Student: The target is a PE domain-containing protein from Pseudonocardia.

Target sequence: MSMTPEQQRSIDELVAQINVDNVLQVAALLRRQADQMERALVKADRELRVEPLGADPVSRDAAESFRPKIRRILDLHWAHCEEVRSAVEALRRCAFDYGFTDTDLDASFRRLTGE

Starting minibinder: MKEEVESIKEFGNEIIKELEENAEGAKEVDYEVLRFVKKSYVHNGKFALEKFKLYVESAKFRGISEEDLKELEKLIKKIEKILKEA

This is the structural model for those sequences.
Amino acid sequence: MSMTPEQQRSIDELVAQINVDNVLQVAALLRRQADQMERALVKADRELRVEPLGADPVSRDAAESFRPKIRRILDLHWAHCEEVRSAVEALRRCAFDYGFTDTDLDASFRRLTGE
Amino acid sequence: MKEEVESIKEFGNEIIKELEENAEGAKEVDYEVLRFVKKSYVHNGKFALEKFKLYVESAKFRGISEEDLKELEKLIKKIEKILKEA
Repeated sequence: MSMTPEQQRSIDELVAQINVDNVLQVAALLRRQADQMERALVKADRELRVEPLGADPVSRDAAESFRPKIRRILDLHWAHCEEVRSAVEALRRCAFDYGFTDTDLDASFRRLTGE
Repeated sequence: MKEEVESIKEFGNEIIKELEENAEGAKEVDYEVLRFVKKSYVHNGKFALEKFKLYVESAKFRGISEEDLKELEKLIKKIEKILKEA
């Protein structure tokens, strides 16, 4: 919910470049990117708590040696994930203004991801 | 060790797959919106590459074979090339 002024300015610049011909495709692309980012962040958070690389016991020692670095970068990338999610919401509003619906947005996303 | 190497290779190949998918999608948008779309997936790719490099370093300390290390470093170079050209 909380966005920095810089993040809002970036989204406003994107919205200024959106039109009826590209809104569904761009929203689908950004939604997929956000899903990919969130998946990677959730996986990294899980690895910091419980499972090291691979399945063997030596991987636990490796996880402990890189854990602080991964923790540090997680915070930076959650903010980016939230920025992209906010951009998708802004594009959803643009799509409504053009007469599209959530069904159109979902169909475009499913065509892109094969879901 | 061999199971670990396979898991690391799978991660590297998934990074490449996601980057290539996003780059392909970016070819279909107007150049005016391309900056935001590229910024987004390049950020994700850089995060994933940074994590991938840590996994490769871990495998090096545990005695990965020269052949397997060469494959993993080849994946690093491929990912770096995709990010540089994005």

All structures and binding effects here come from computation rather than measurement.

What does p.Lys51Arg do to the binder?

Tutor: It is predicted to bind better, and the substitution is kept. Lys51, in the binder's second helix, forms a salt bridge with target Glu47. Arginine preserves that bridge and also rests against target Ala44, so its broader charged end probably adds useful packing.

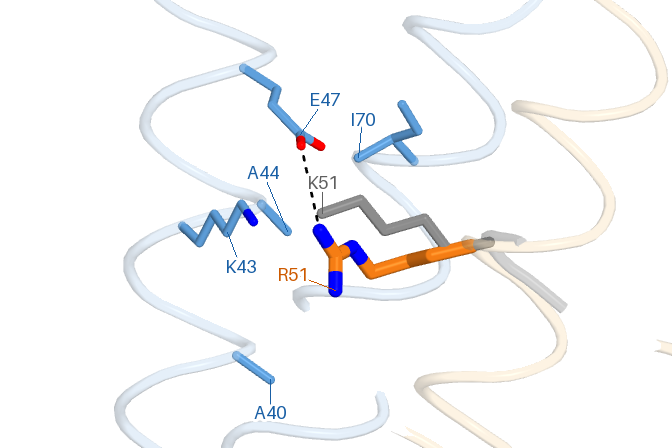
p.Lys51Arg, with the old side chain in gray, the new one in orange, and target residues including Ala44 and Glu47 in blue. Only one of the repeated predictions is pictured each time, with dashes for its possible hydrogen bonds; a bond that most other predictions lack is treated as absent in the text.

Student: With Arg51 in place, what about p.Glu57Ile?

Tutor: Predicted affinity decreases. Both side chains lie against target Phe66 from the second helix, so the more hydrophobic isoleucine finds no new partner. The contacts leave the loss unexplained.

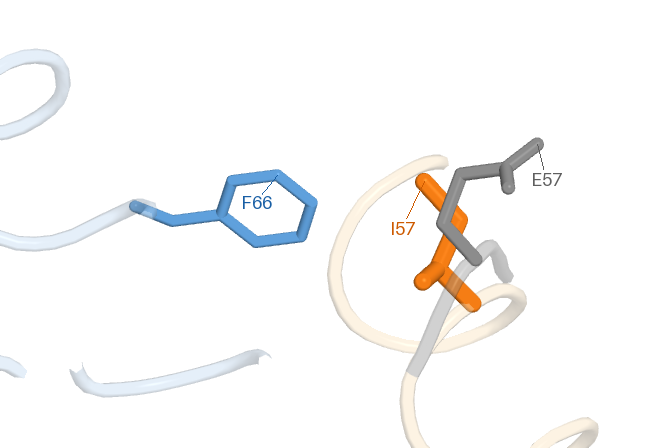
p.Glu57Ile beside target Phe66.

Student: How does p.Asp30Leu fare?

Tutor: This mutant is far less likely to bind, by the model. Asp30 sits in a binder loop and only grazes target Asn22, yet with leucine the binder cannot be placed reliably on the target. Aspartate may matter for the shape of the loop.

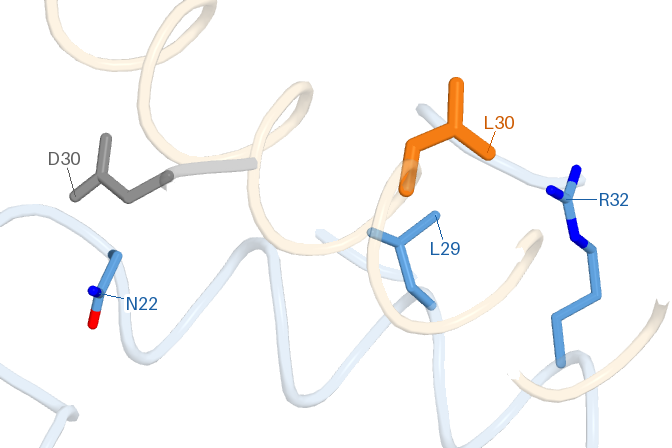
p.Asp30Leu overlaid on the earlier design's pose, with target Asn22, Leu29 and Arg32.

Student: And p.Asp30Thr?

Tutor: It scores far below the best design so far, again with no dependable binding arrangement. Neither a hydrophobic nor a small polar residue replaces Asp30, which suggests that its charge or particular geometry supports the turn into the second helix.

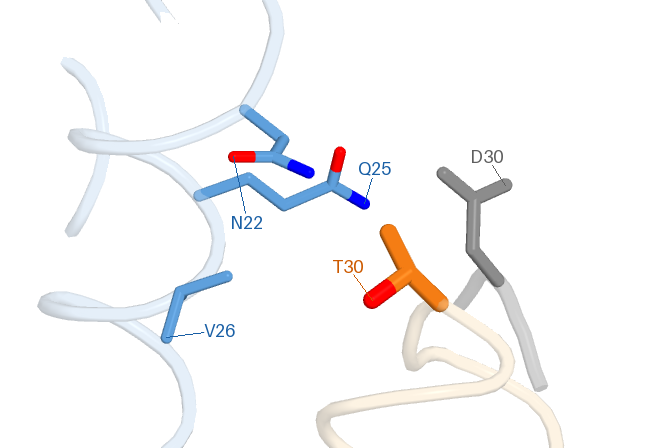
p.Asp30Thr with target Asn22, Gln25 and Val26.

Student: What happens with p.Asn22Tyr, in the binder's first helix?

Tutor: It is expected to be a weaker binder. The asparagine touches target Gln33 and hydrogen bonds to Gln36, whereas tyrosine holds no consistent contact. Binder Val37 gains packing with target Leu30, but binder Glu18 and Glu21 lose their contacts with target Gln36 and Arg32, respectively. The ring may be too bulky for this polar patch.

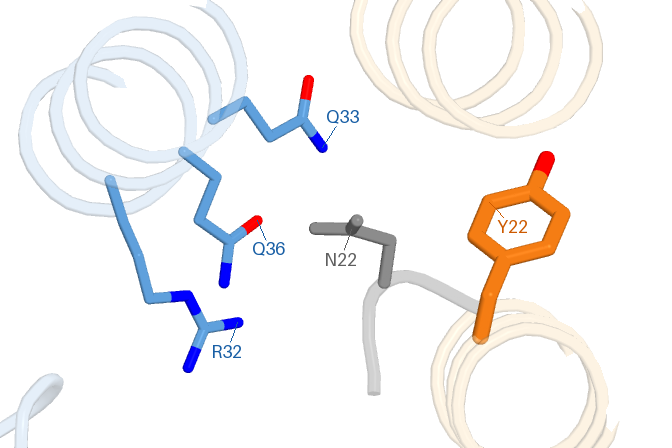
p.Asn22Tyr near target Arg32, Gln33 and Gln36.

Student: What does p.Glu28Arg do?

Tutor: The mutant is predicted to bind worse. Glu28, in the first helix, has a backbone hydrogen bond with target Gln25, which arginine merely brushes. Binder Asn22 gains a hydrogen bond to target Arg32, but the second helix loses packing against target Ile73 and Phe66, hinting that the whole binder shifts.

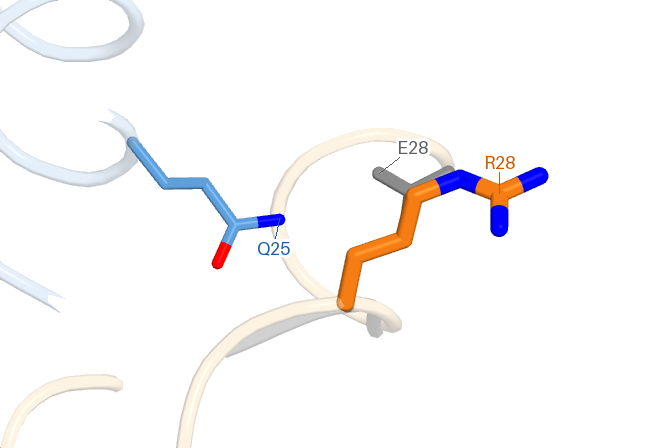
p.Glu28Arg beside target Gln25.

Student: And p.Glu28Ser at the same position?

Tutor: Predicted affinity is essentially unchanged, so Glu28 stays. Serine still hydrogen bonds to target Gln25. Taken with the arginine mutant, this suggests that keeping the link matters more than having a negative charge.

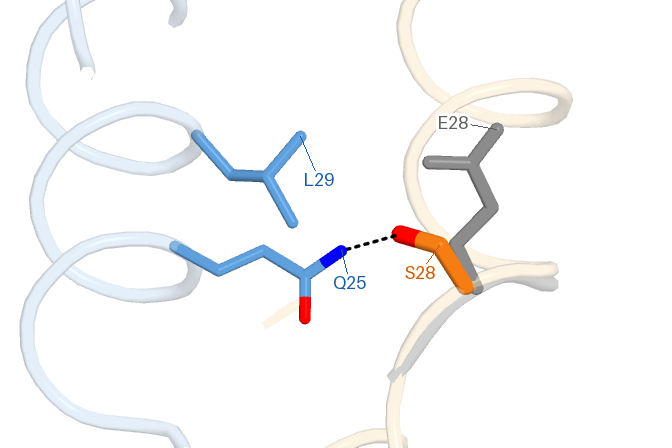
p.Glu28Ser with target Gln25 and Leu29.

Student: What about p.Tyr55Leu, in the second helix?

Tutor: It scores below the best design so far. Tyr55 leans on target Glu47 and hydrogen bonds to it, while leucine, shorter and without a hydroxyl, makes no lasting contact. A new salt bridge between binder Glu14 and target Lys43 apparently does not compensate.

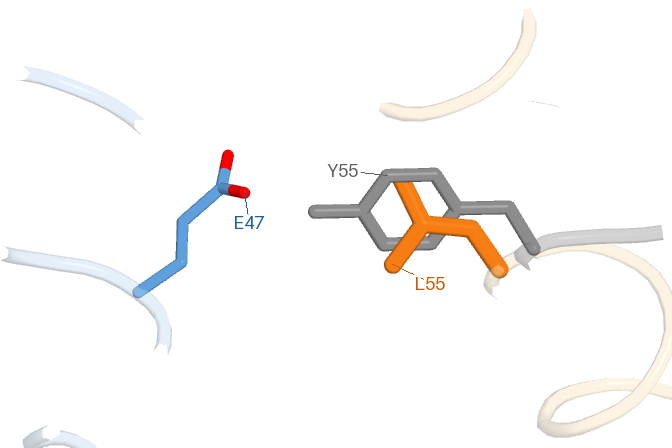
p.Tyr55Leu near target Glu47.

Student: How does p.Phe36Tyr compare?

Tutor: Predicted affinity increases, and Tyr36 is carried forward with Arg51. This second-helix ring still nestles against target Ser10, Leu14, Leu30 and Ala87, giving up Ile11 but adding a hydrogen bond to Glu83. Tyrosine seems to suit a hydrophobic patch with an acidic rim. Binder Arg62 also gains a hydrogen bond to the backbone of target Leu53.

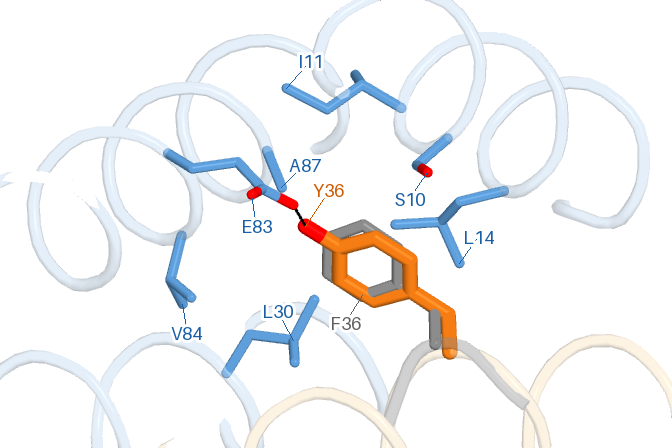
p.Phe36Tyr among target residues including Ser10, Leu14, Leu30, Glu83 and Ala87.

Student: What follows from p.Tyr41Glu?

Tutor: It is expected to be a far weaker binder. Tyr41, in the second helix, lies against target Gln33, which glutamate hardly reaches. New contacts form elsewhere with target Met37, His77 and His80, but others with Arg32, Gln36 and Phe66 disappear. The ring may help hold the binder in position.

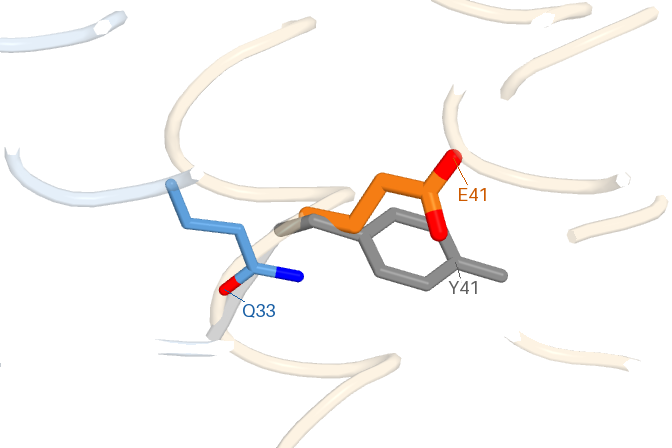
p.Tyr41Glu beside target Gln33.

Student: And p.Leu54Ala?

Tutor: By the model, this mutant is less likely to bind. Leu54 reaches from the second helix to target Phe66, Lys69 and Ile70, and alanine retains only Phe66, probably leaving a largely hydrophobic patch underfilled. Binder Tyr41 gains a backbone hydrogen bond with target Gln33, while binder Arg62 loses its bond to target Leu53.

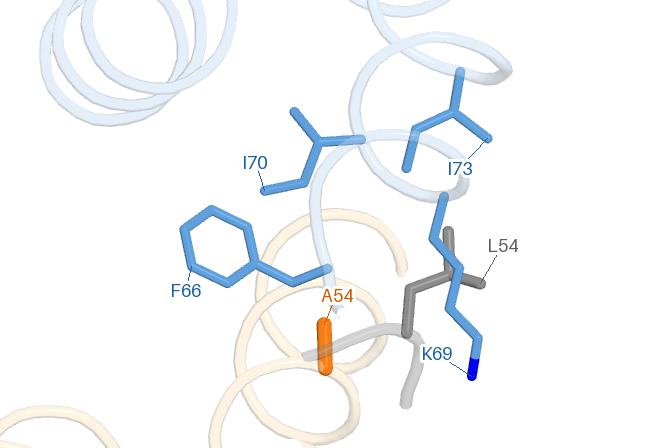
p.Leu54Ala with target Phe66, Lys69, Ile70 and Ile73.

Student: What is the effect of p.Glu21Lys?

Tutor: Predicted affinity decreases. Lysine keeps this first-helix position's backbone hydrogen bond with target Arg32 but loses the bond to Gln36, even as binder Asn44 gains one to the backbone of target Gln33. Unlike glutamate, the lysine side chain cannot accept a hydrogen bond, and its positive charge may be unwelcome near Arg32.

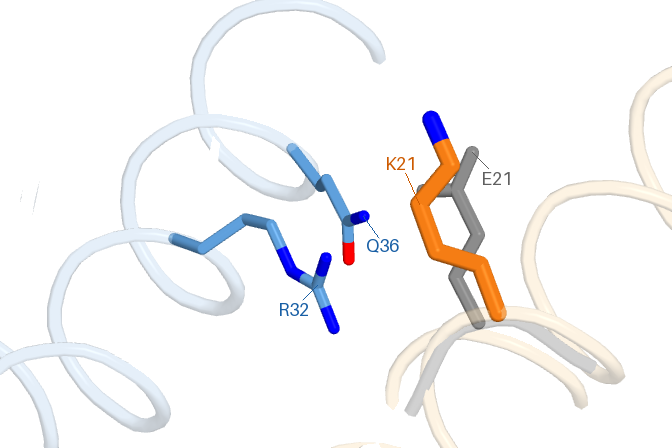
p.Glu21Lys near target Arg32 and Gln36.

Student: How about p.Asn44His?

Tutor: It is predicted to bind far better, and His44 joins Tyr36 and Arg51. Like asparagine, histidine sits against target Met37 from the second helix, but it also hydrogen bonds to target His77. The ring plausibly supplies the reach to do both. Elsewhere, binder Tyr41 gains a backbone hydrogen bond with target Gln33, and binder Arg62 loses its bond to target Leu53. Those shifts also accompany p.Leu54Ala, so the His77 bond is the likelier explanation.

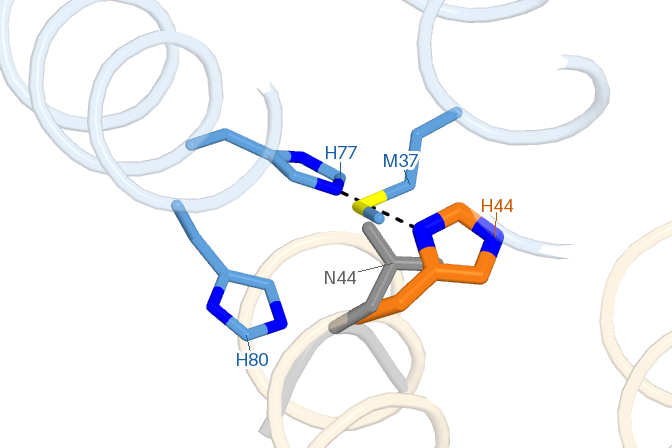
p.Asn44His with target Met37, His77 and His80.

Student: What does p.Arg62Val change?

Tutor: It scores about level with the best design so far and is not adopted. Arg62, in the second helix, only skims target Leu53 and Ser59, and valine skims just Ser59. Neither seems to contribute much.

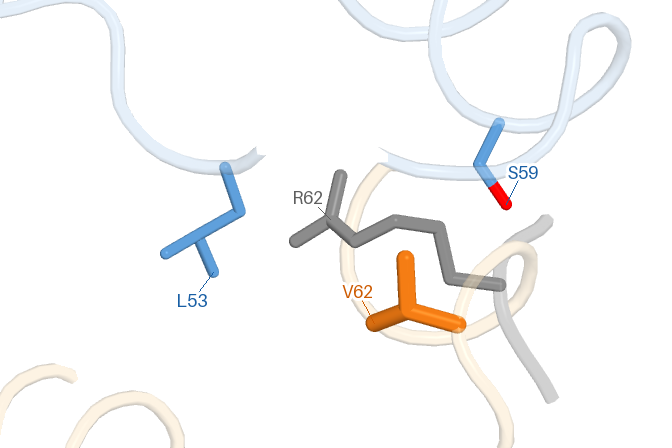
p.Arg62Val near target Leu53 and Ser59.

Student: And p.Tyr41Met?

Tutor: Predicted affinity decreases sharply. Tyrosine has both packing and a backbone hydrogen bond with target Gln33, while methionine scarcely meets it. Binder Val33 also loses target Leu14, though binder Arg62 settles against target Ser59. Since neither glutamate nor a flexible hydrophobic chain substitutes for it, tyrosine's flat, rigid shape probably matters.

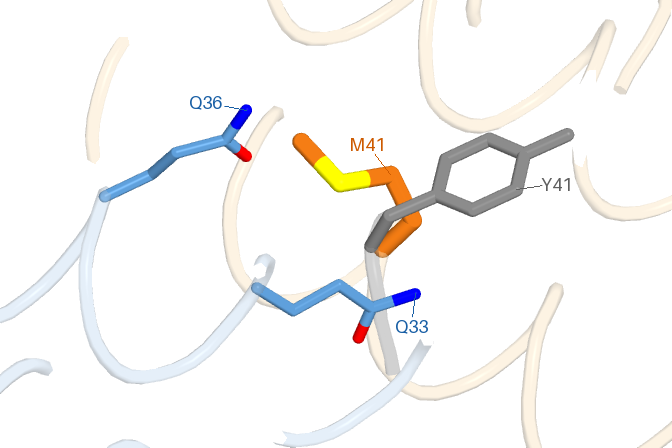
p.Tyr41Met with target Gln33 and Gln36.

Student: What about p.Glu18His?

Tutor: It is predicted to bind about equally well, and Glu18 is retained. Either residue rests on target Gln36 from the first helix, so this contact does not appear to need a negative charge.

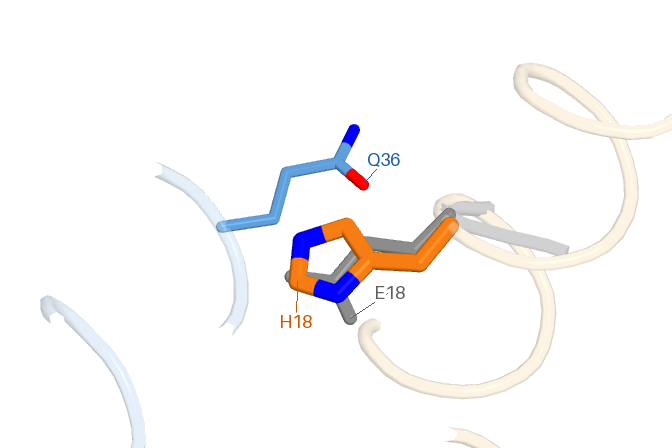
p.Glu18His beside target Gln36.

Student: Which design is best overall?

Tutor: The one carrying p.Phe36Tyr + p.Asn44His + p.Lys51Arg. It is expected to be a far stronger binder than the start, and its interface is modelled with confidence.

Final sequence: MKEEVESIKEFGNEIIKELEENAEGAKEVDYEVLRYVKKSYVHHGKFALERFKLYVESAKFRGISEEDLKELEKLIKKIEKILKEA

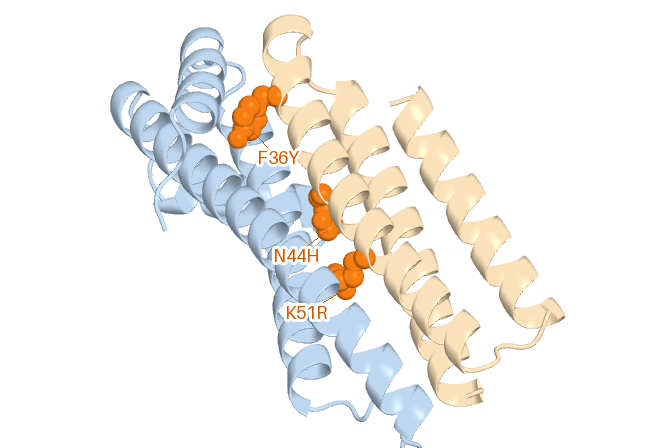
The final complex, with the target in pale blue, the binder in pale orange, and the side chains of binder Tyr36, His44 and Arg51 as orange spheres.

Student: So what does this target want from a binder?

Tutor: The predictions favor a second helix whose large side chains combine packing with hydrogen bonding. Binder Tyr36 covers target Leu14 and Leu30 while bonding to Glu83, binder Tyr41 lies on target Gln33, and binder His44 spans target Met37 and His77.

Further along, they favor a long arginine at binder position 51, a full-sized hydrophobic residue at 54 and tyrosine at 55. In the final model all of these touch target Ile70, and the earlier links to target Glu47 are absent, so packing may be their more durable role.

In the first helix, the predictions favor polar residues at 21 and 22 that bond to target Gln36, and a residue at 28 that keeps the bond with target Gln25. The binder's loop does best with Asp30, while positions 18 and 62 tolerate the substitutions tried.

They argue against replacing binder Asp30 or Tyr41, shrinking Leu54 or Tyr55, putting a bulky ring at 22 or isoleucine at 57, and reversing the charge at 21 or 28.